The target was a DUF1825 domain-containing protein.

Target sequence: MSFFQSELVRGDIQEMIELQQFCFRSAMNFVLLNDERKLDYIDKLELLIEKQKLFHFRIKLSEDPEAKSVLESMKQGIVMLGATPDMTIEEMFDELLEKVVVMRQQLEAKG

Starting antibody Fv, numbered sequentially along each chain: VH: QVQLTESGPGLVAPSQSLSITCTVSGFSLSSHRVHWVRQPPGKGLEWLVVITGDGVTTYNSALKSRLSISKDNSKSQVFLKMNSLQTDDTAMYYCARGATAAYWGQGTTLTVSS VL: DIELTQSPATLSVTPGDSVSLSCRASQSVRFDLHWYQQKSHESPRLLIKYAFLPESGIPSRFSGSGSGTDFTLSINSVETEDFGMYFCQQYHRMKSTFGGGTKLEIK

All structures and binding effects described here are computed predictions, and none were measured.

## Trial 1: VL 31

VL F31Y, in CDR-L1, was predicted to be tolerated. Either ring rested against target L54, and the hydroxyl found no evident partner. The starting Fv remained the working design.

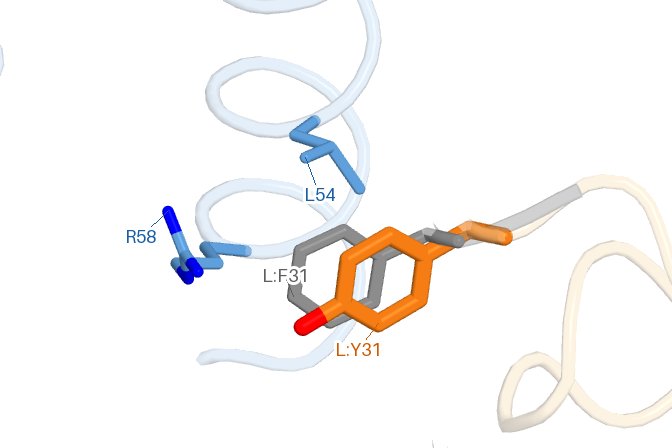
VL F31Y near target L54 and R58, with the old side chain gray, the new one orange and target residues blue. Here and below, any dashes link polar atoms that lie close in one sampled model; the text counts only contacts that most of the models share.

## Trial 2: VL 93

The calculation disfavored VL R93F, in CDR-L3. Despite nearby target R104, the arginine had formed a salt bridge with target E46 and leaned on V101. Phenylalanine only grazed both, and new contacts elsewhere, including a bridge from VL R30 to E46, apparently did not compensate.

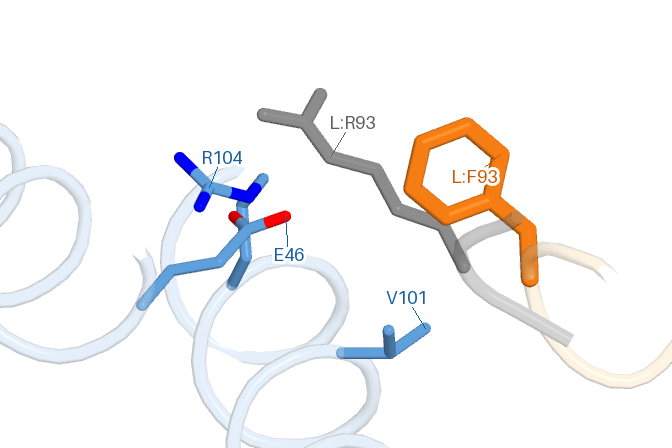
VL R93F with target E46, V101 and R104.

## Trial 3: VL 50

VL Y50R, in CDR-L2, was predicted to be severely damaging, and the complex could no longer be modelled reliably. Tyrosine had lain against target K53 and F57 and hydrogen-bonded to D94. Removing that ring while bringing a positive charge toward K53 was a plausible cause.

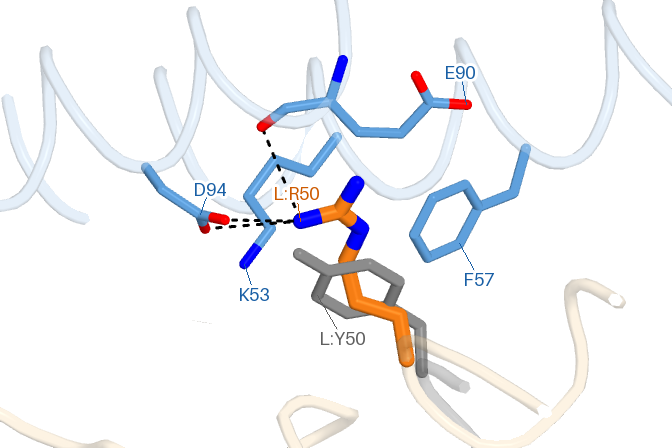
VL Y50R with target K53, F57, E90 and D94.

## Trial 4: VH 54

VH D54L, in CDR-H2, was predicted to be harmless. Aspartate had paired with target K99 but sat close to the similarly charged E95, so losing the attraction and the repulsion together may have evened out. Leucine merely brushed target E98 and K99 and was not kept.

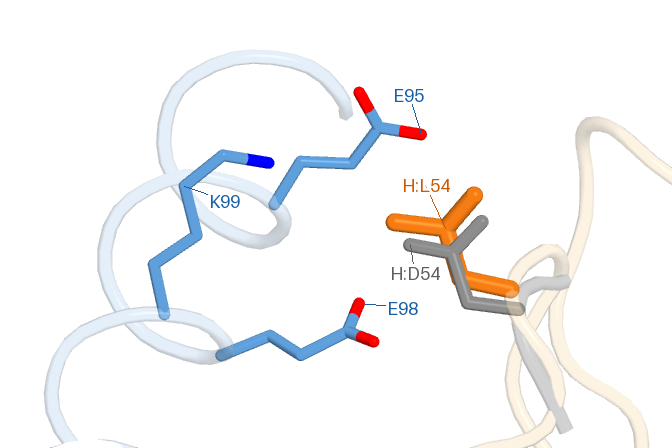
VH D54L with target E95, E98 and K99.

## Trial 5: VL 31

VL F31I was predicted to be advantageous and entered the working design. Where phenylalanine had engaged only target L54, isoleucine also reached K53 and F57. Its compact, branched shape seemed to fit this stretch of helix better in this background.

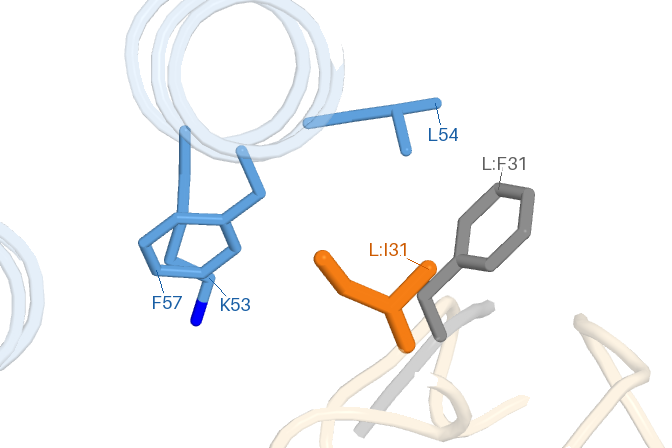
VL F31I with target K53, L54 and F57.

## Trial 6: VL 31

VL I31L was disfavored by the calculation. Leucine held target L54 but gave up K53 and F57, and VL F52 lost its own contact with L54. Since the two side chains are isomers, the branch point probably mattered more than hydrophobicity. Isoleucine stayed.

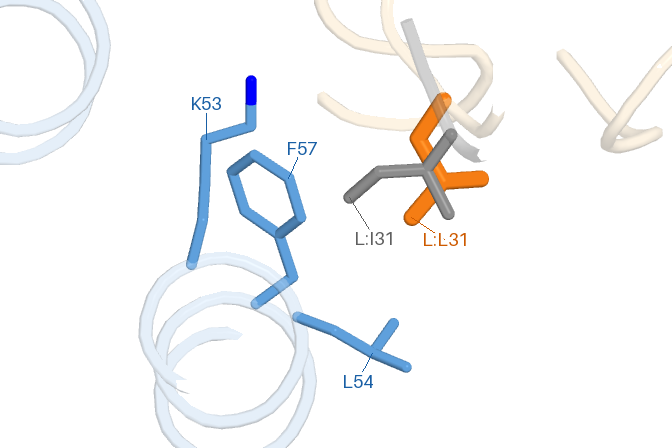
VL I31L with target K53, L54 and F57.

## Trial 7: VH 99, VH 101 and VL 92

VH A99G + VH A101M + VL H92F, in the two CDR3 loops, was predicted to be helpful and became the working design. The local contacts explained little. Glycine largely let go of target D94, VH 101 had no lasting target contact before or after, and VL F92 skimmed target E46 and E50, where histidine had skimmed E50.

Elsewhere, VH H32 gained a hydrogen bond to target E91, VH T52 met E98 and VL K49 met E90, while VL I31 lost F57. The benefit may have come from this resettling, but no single mutation could be credited.

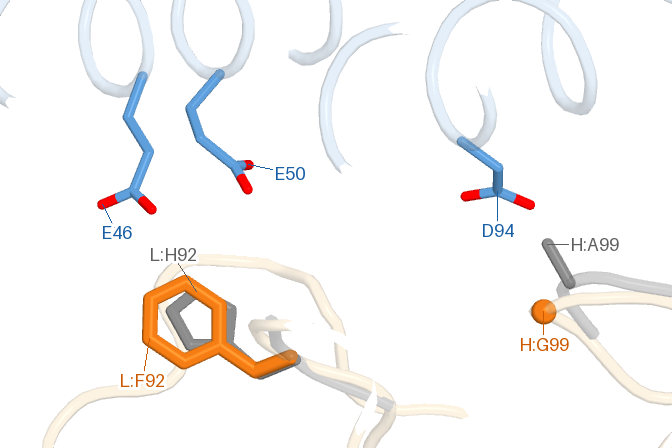
VH A99G and VL H92F with target E46, E50 and D94.

## Trial 8: VH 31

VH S31N, in CDR-H1, was predicted to be neutral. Asparagine made fuller contact than serine with M87, in a target loop, but VH D54 now lay near the negative charge of target E95. Serine was retained.

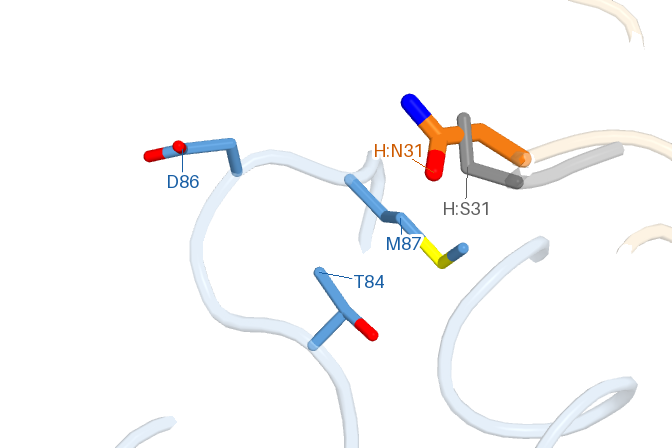
VH S31N with target T84, D86 and M87.

## Trial 9: VH 53

VH G53Y, in CDR-H2, was predicted to be harmful. Tyrosine reached target E95 from a position that had made no regular contact. However, VL Y91 lost its hydrogen bond to target E98, VL R93 left V101, and VH D54 approached E98. The added bulk may have disturbed more useful interactions than it created.

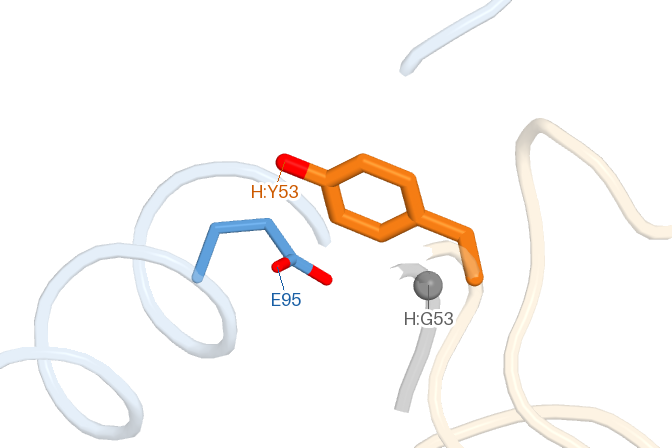
VH G53Y with target E95.

## Trial 10: VL 93

The calculation strongly disfavored VL R93Y. Tyrosine hydrogen-bonded to target E46 and nestled against L97 and V101, but could not reproduce the salt bridge. VH T52 and VL K49 also lost their contacts with target E98 and E90. Together with R93F, this suggested that arginine's charge was worth more here than aromatic packing.

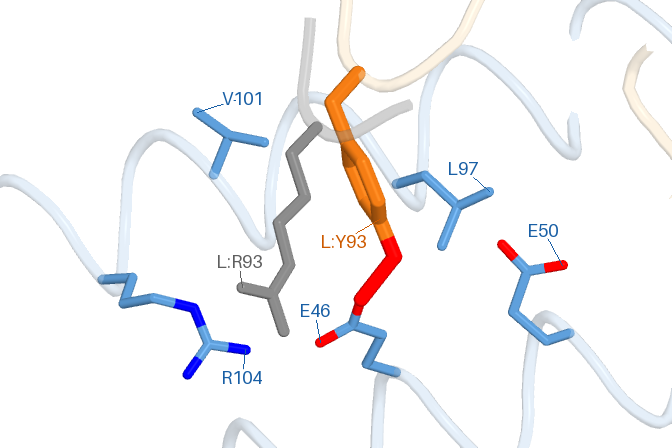
VL R93Y with target E46, E50, L97, V101 and R104.

## Trial 11: VL 31

The reversion VL I31F was predicted to be tolerated. In this comparison both side chains engaged only target L54, so isoleucine's earlier advantage apparently depended on its surroundings. The working design kept I31.

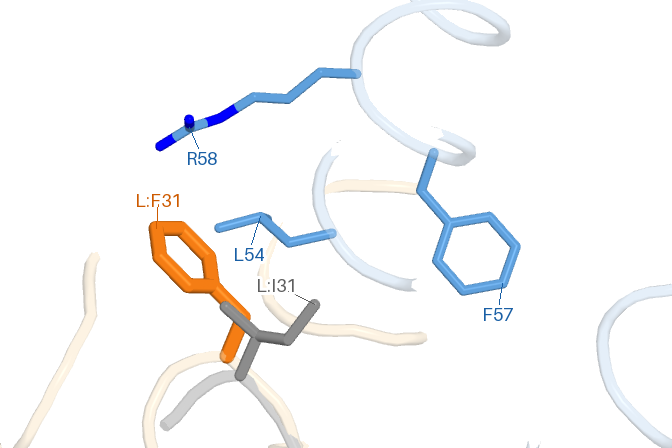
VL I31F with target L54, F57 and R58.

## Trial 12: VH 31, VL 31 and VL 93

VH S31N + VL I31V + VL R93S was predicted to be very harmful, leaving no dependable placement on the target. S31N alone had been neutral. Valine shortened the side chain facing target L54, and serine removed the charge paired with E46. The other substitutions of R93 made its loss the leading suspect, though this trial did not isolate it.

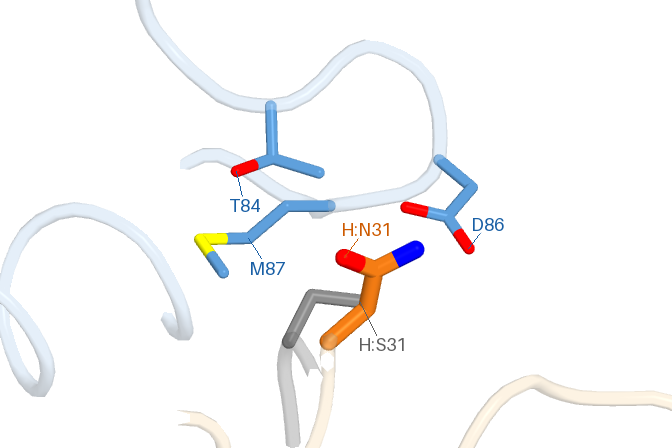
VH S31N with target T84, D86 and M87, the variant overlaid on the earlier design's pose.

## Trial 13: VL 30

VL R30Y, in CDR-L1, was favored by the calculation and joined the working design. Arginine had lain against target E50, without the salt bridge it made in the starting Fv. Tyrosine kept that contact and added L47, so its broad ring probably made better use of the nonpolar surface there.

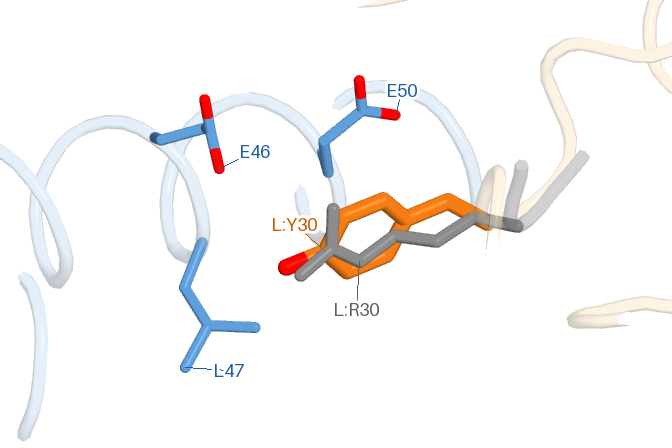
VL R30Y with target E46, L47 and E50.

## Trial 14: VL 32

VL D32N, in CDR-L1, was predicted to be harmless. Aspartate had formed a salt bridge with target K53 while sitting uncomfortably near E50, whereas asparagine hydrogen-bonded to both. Relief of the repulsion presumably offset the lost bridge, and D32 stayed.

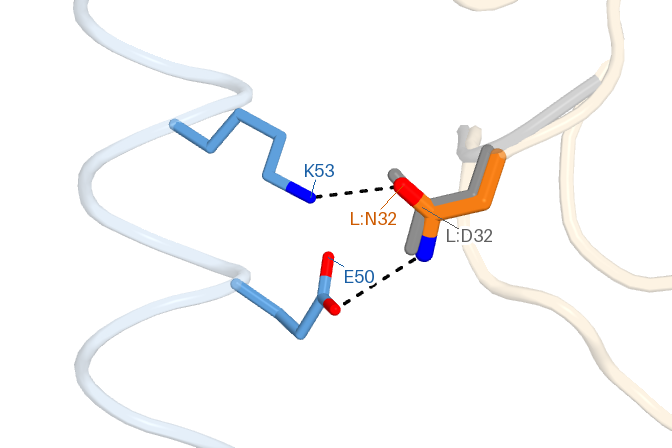
VL D32N with target E50 and K53.

## Trial 15: VL 30, VL 52 and VL 53

VL Y30V + VL F52R + VL L53F was predicted to be highly damaging. The Fv shifted on the target, and valine met target L54 in place of L47 and E50. In CDR-L2, F52 had covered target L54, F57, R58 and L61, but arginine retained only L61. The new F53 kept target F57 and L61 and added K60. Putting a charge on this largely hydrophobic patch was one likely problem, but the mutations' effects could not be separated.

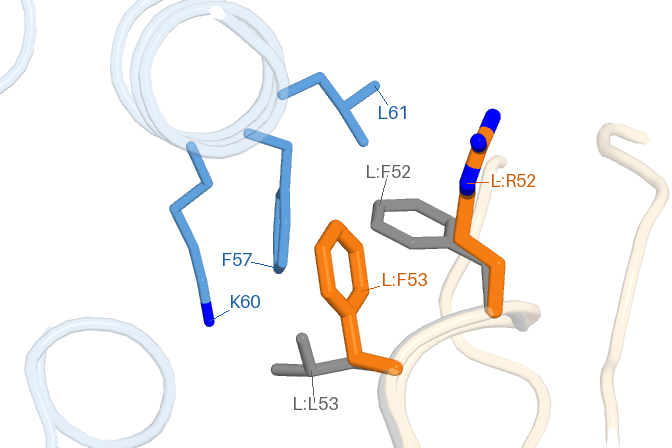
VL F52R and VL L53F with target F57, K60 and L61, the old binder overlaid on the new pose.

## Trial 16: VL 92

VL F92D was strongly disfavored by the calculation, which found no convincing binding arrangement. Phenylalanine had by now settled against target E46. Aspartate removed that packing and would have placed a carboxylate near both E46 and E50, making repulsion a likely explanation.

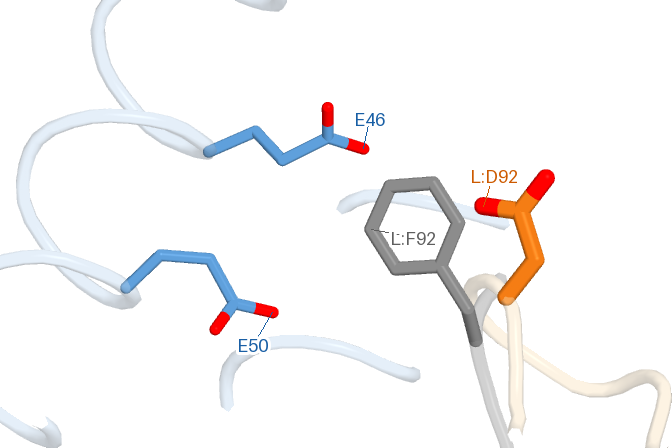
VL F92D with target E46 and E50, the variant overlaid on the earlier design's pose.

## Trial 17: VH 32

VH H32F, in CDR-H1, was predicted to be tolerated. Phenylalanine stayed against target E91 without histidine's hydrogen bond. Nearby hydrogen bonds were exchanged, with VH T52 replacing VL Y91 at target E98, which may have helped absorb the loss. Histidine was retained.

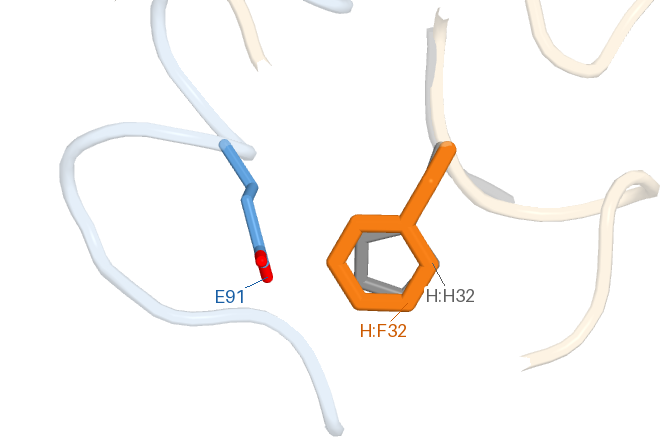
VH H32F with target E91.

## The final design

The best design was the one from trial 13, carrying VH A99G + VH A101M + VL R30Y + VL F31I + VL H92F. It was predicted to be far better than the starting Fv, with a confidently modelled interface.

Final sequence: VH: QVQLTESGPGLVAPSQSLSITCTVSGFSLSSHRVHWVRQPPGKGLEWLVVITGDGVTTYNSALKSRLSISKDNSKSQVFLKMNSLQTDDTAMYYCARGGTMAYWGQGTTLTVSS VL: DIELTQSPATLSVTPGDSVSLSCRASQSVYIDLHWYQQKSHESPRLLIKYAFLPESGIPSRFSGSGSGTDFTLSINSVETEDFGMYFCQQYFRMKSTFGGGTKLEIK

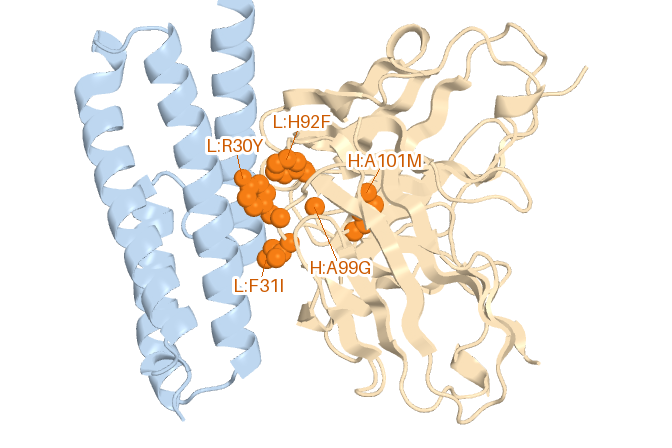
The final complex, with the target pale blue, the binder pale orange and side chains that differ from the start as orange spheres.

## What the target wants

The predictions favored nonpolar cover along the target helix running from L47 to L61. Tyrosine at VL 30 covered L47 and E50, while VL Y50, F52 and L53 converged on F57. Facing target L54, VL 31 suited isoleucine or, depending on background, an aromatic ring better than leucine.

Around that patch, the models favored positive charges opposite the target's acids. The best-supported was VL R93 with target E46. VH R33 with E98, VH R97 with E91 and framework VL K49 with E90 also formed salt bridges but were never varied. VL M94 and VH V56 supplied nonpolar contact with target V101 and V102.

VH 31, VH 32, VH 54 and VL 32 each accepted an alternative without predicted gain. The calculations argued against replacing VL R93 with an aromatic, putting arginine at VL 50 or an acid at VL 92, adding a bulky ring at VH 53, and changing VL Y30, F52 and L53 together as in trial 15.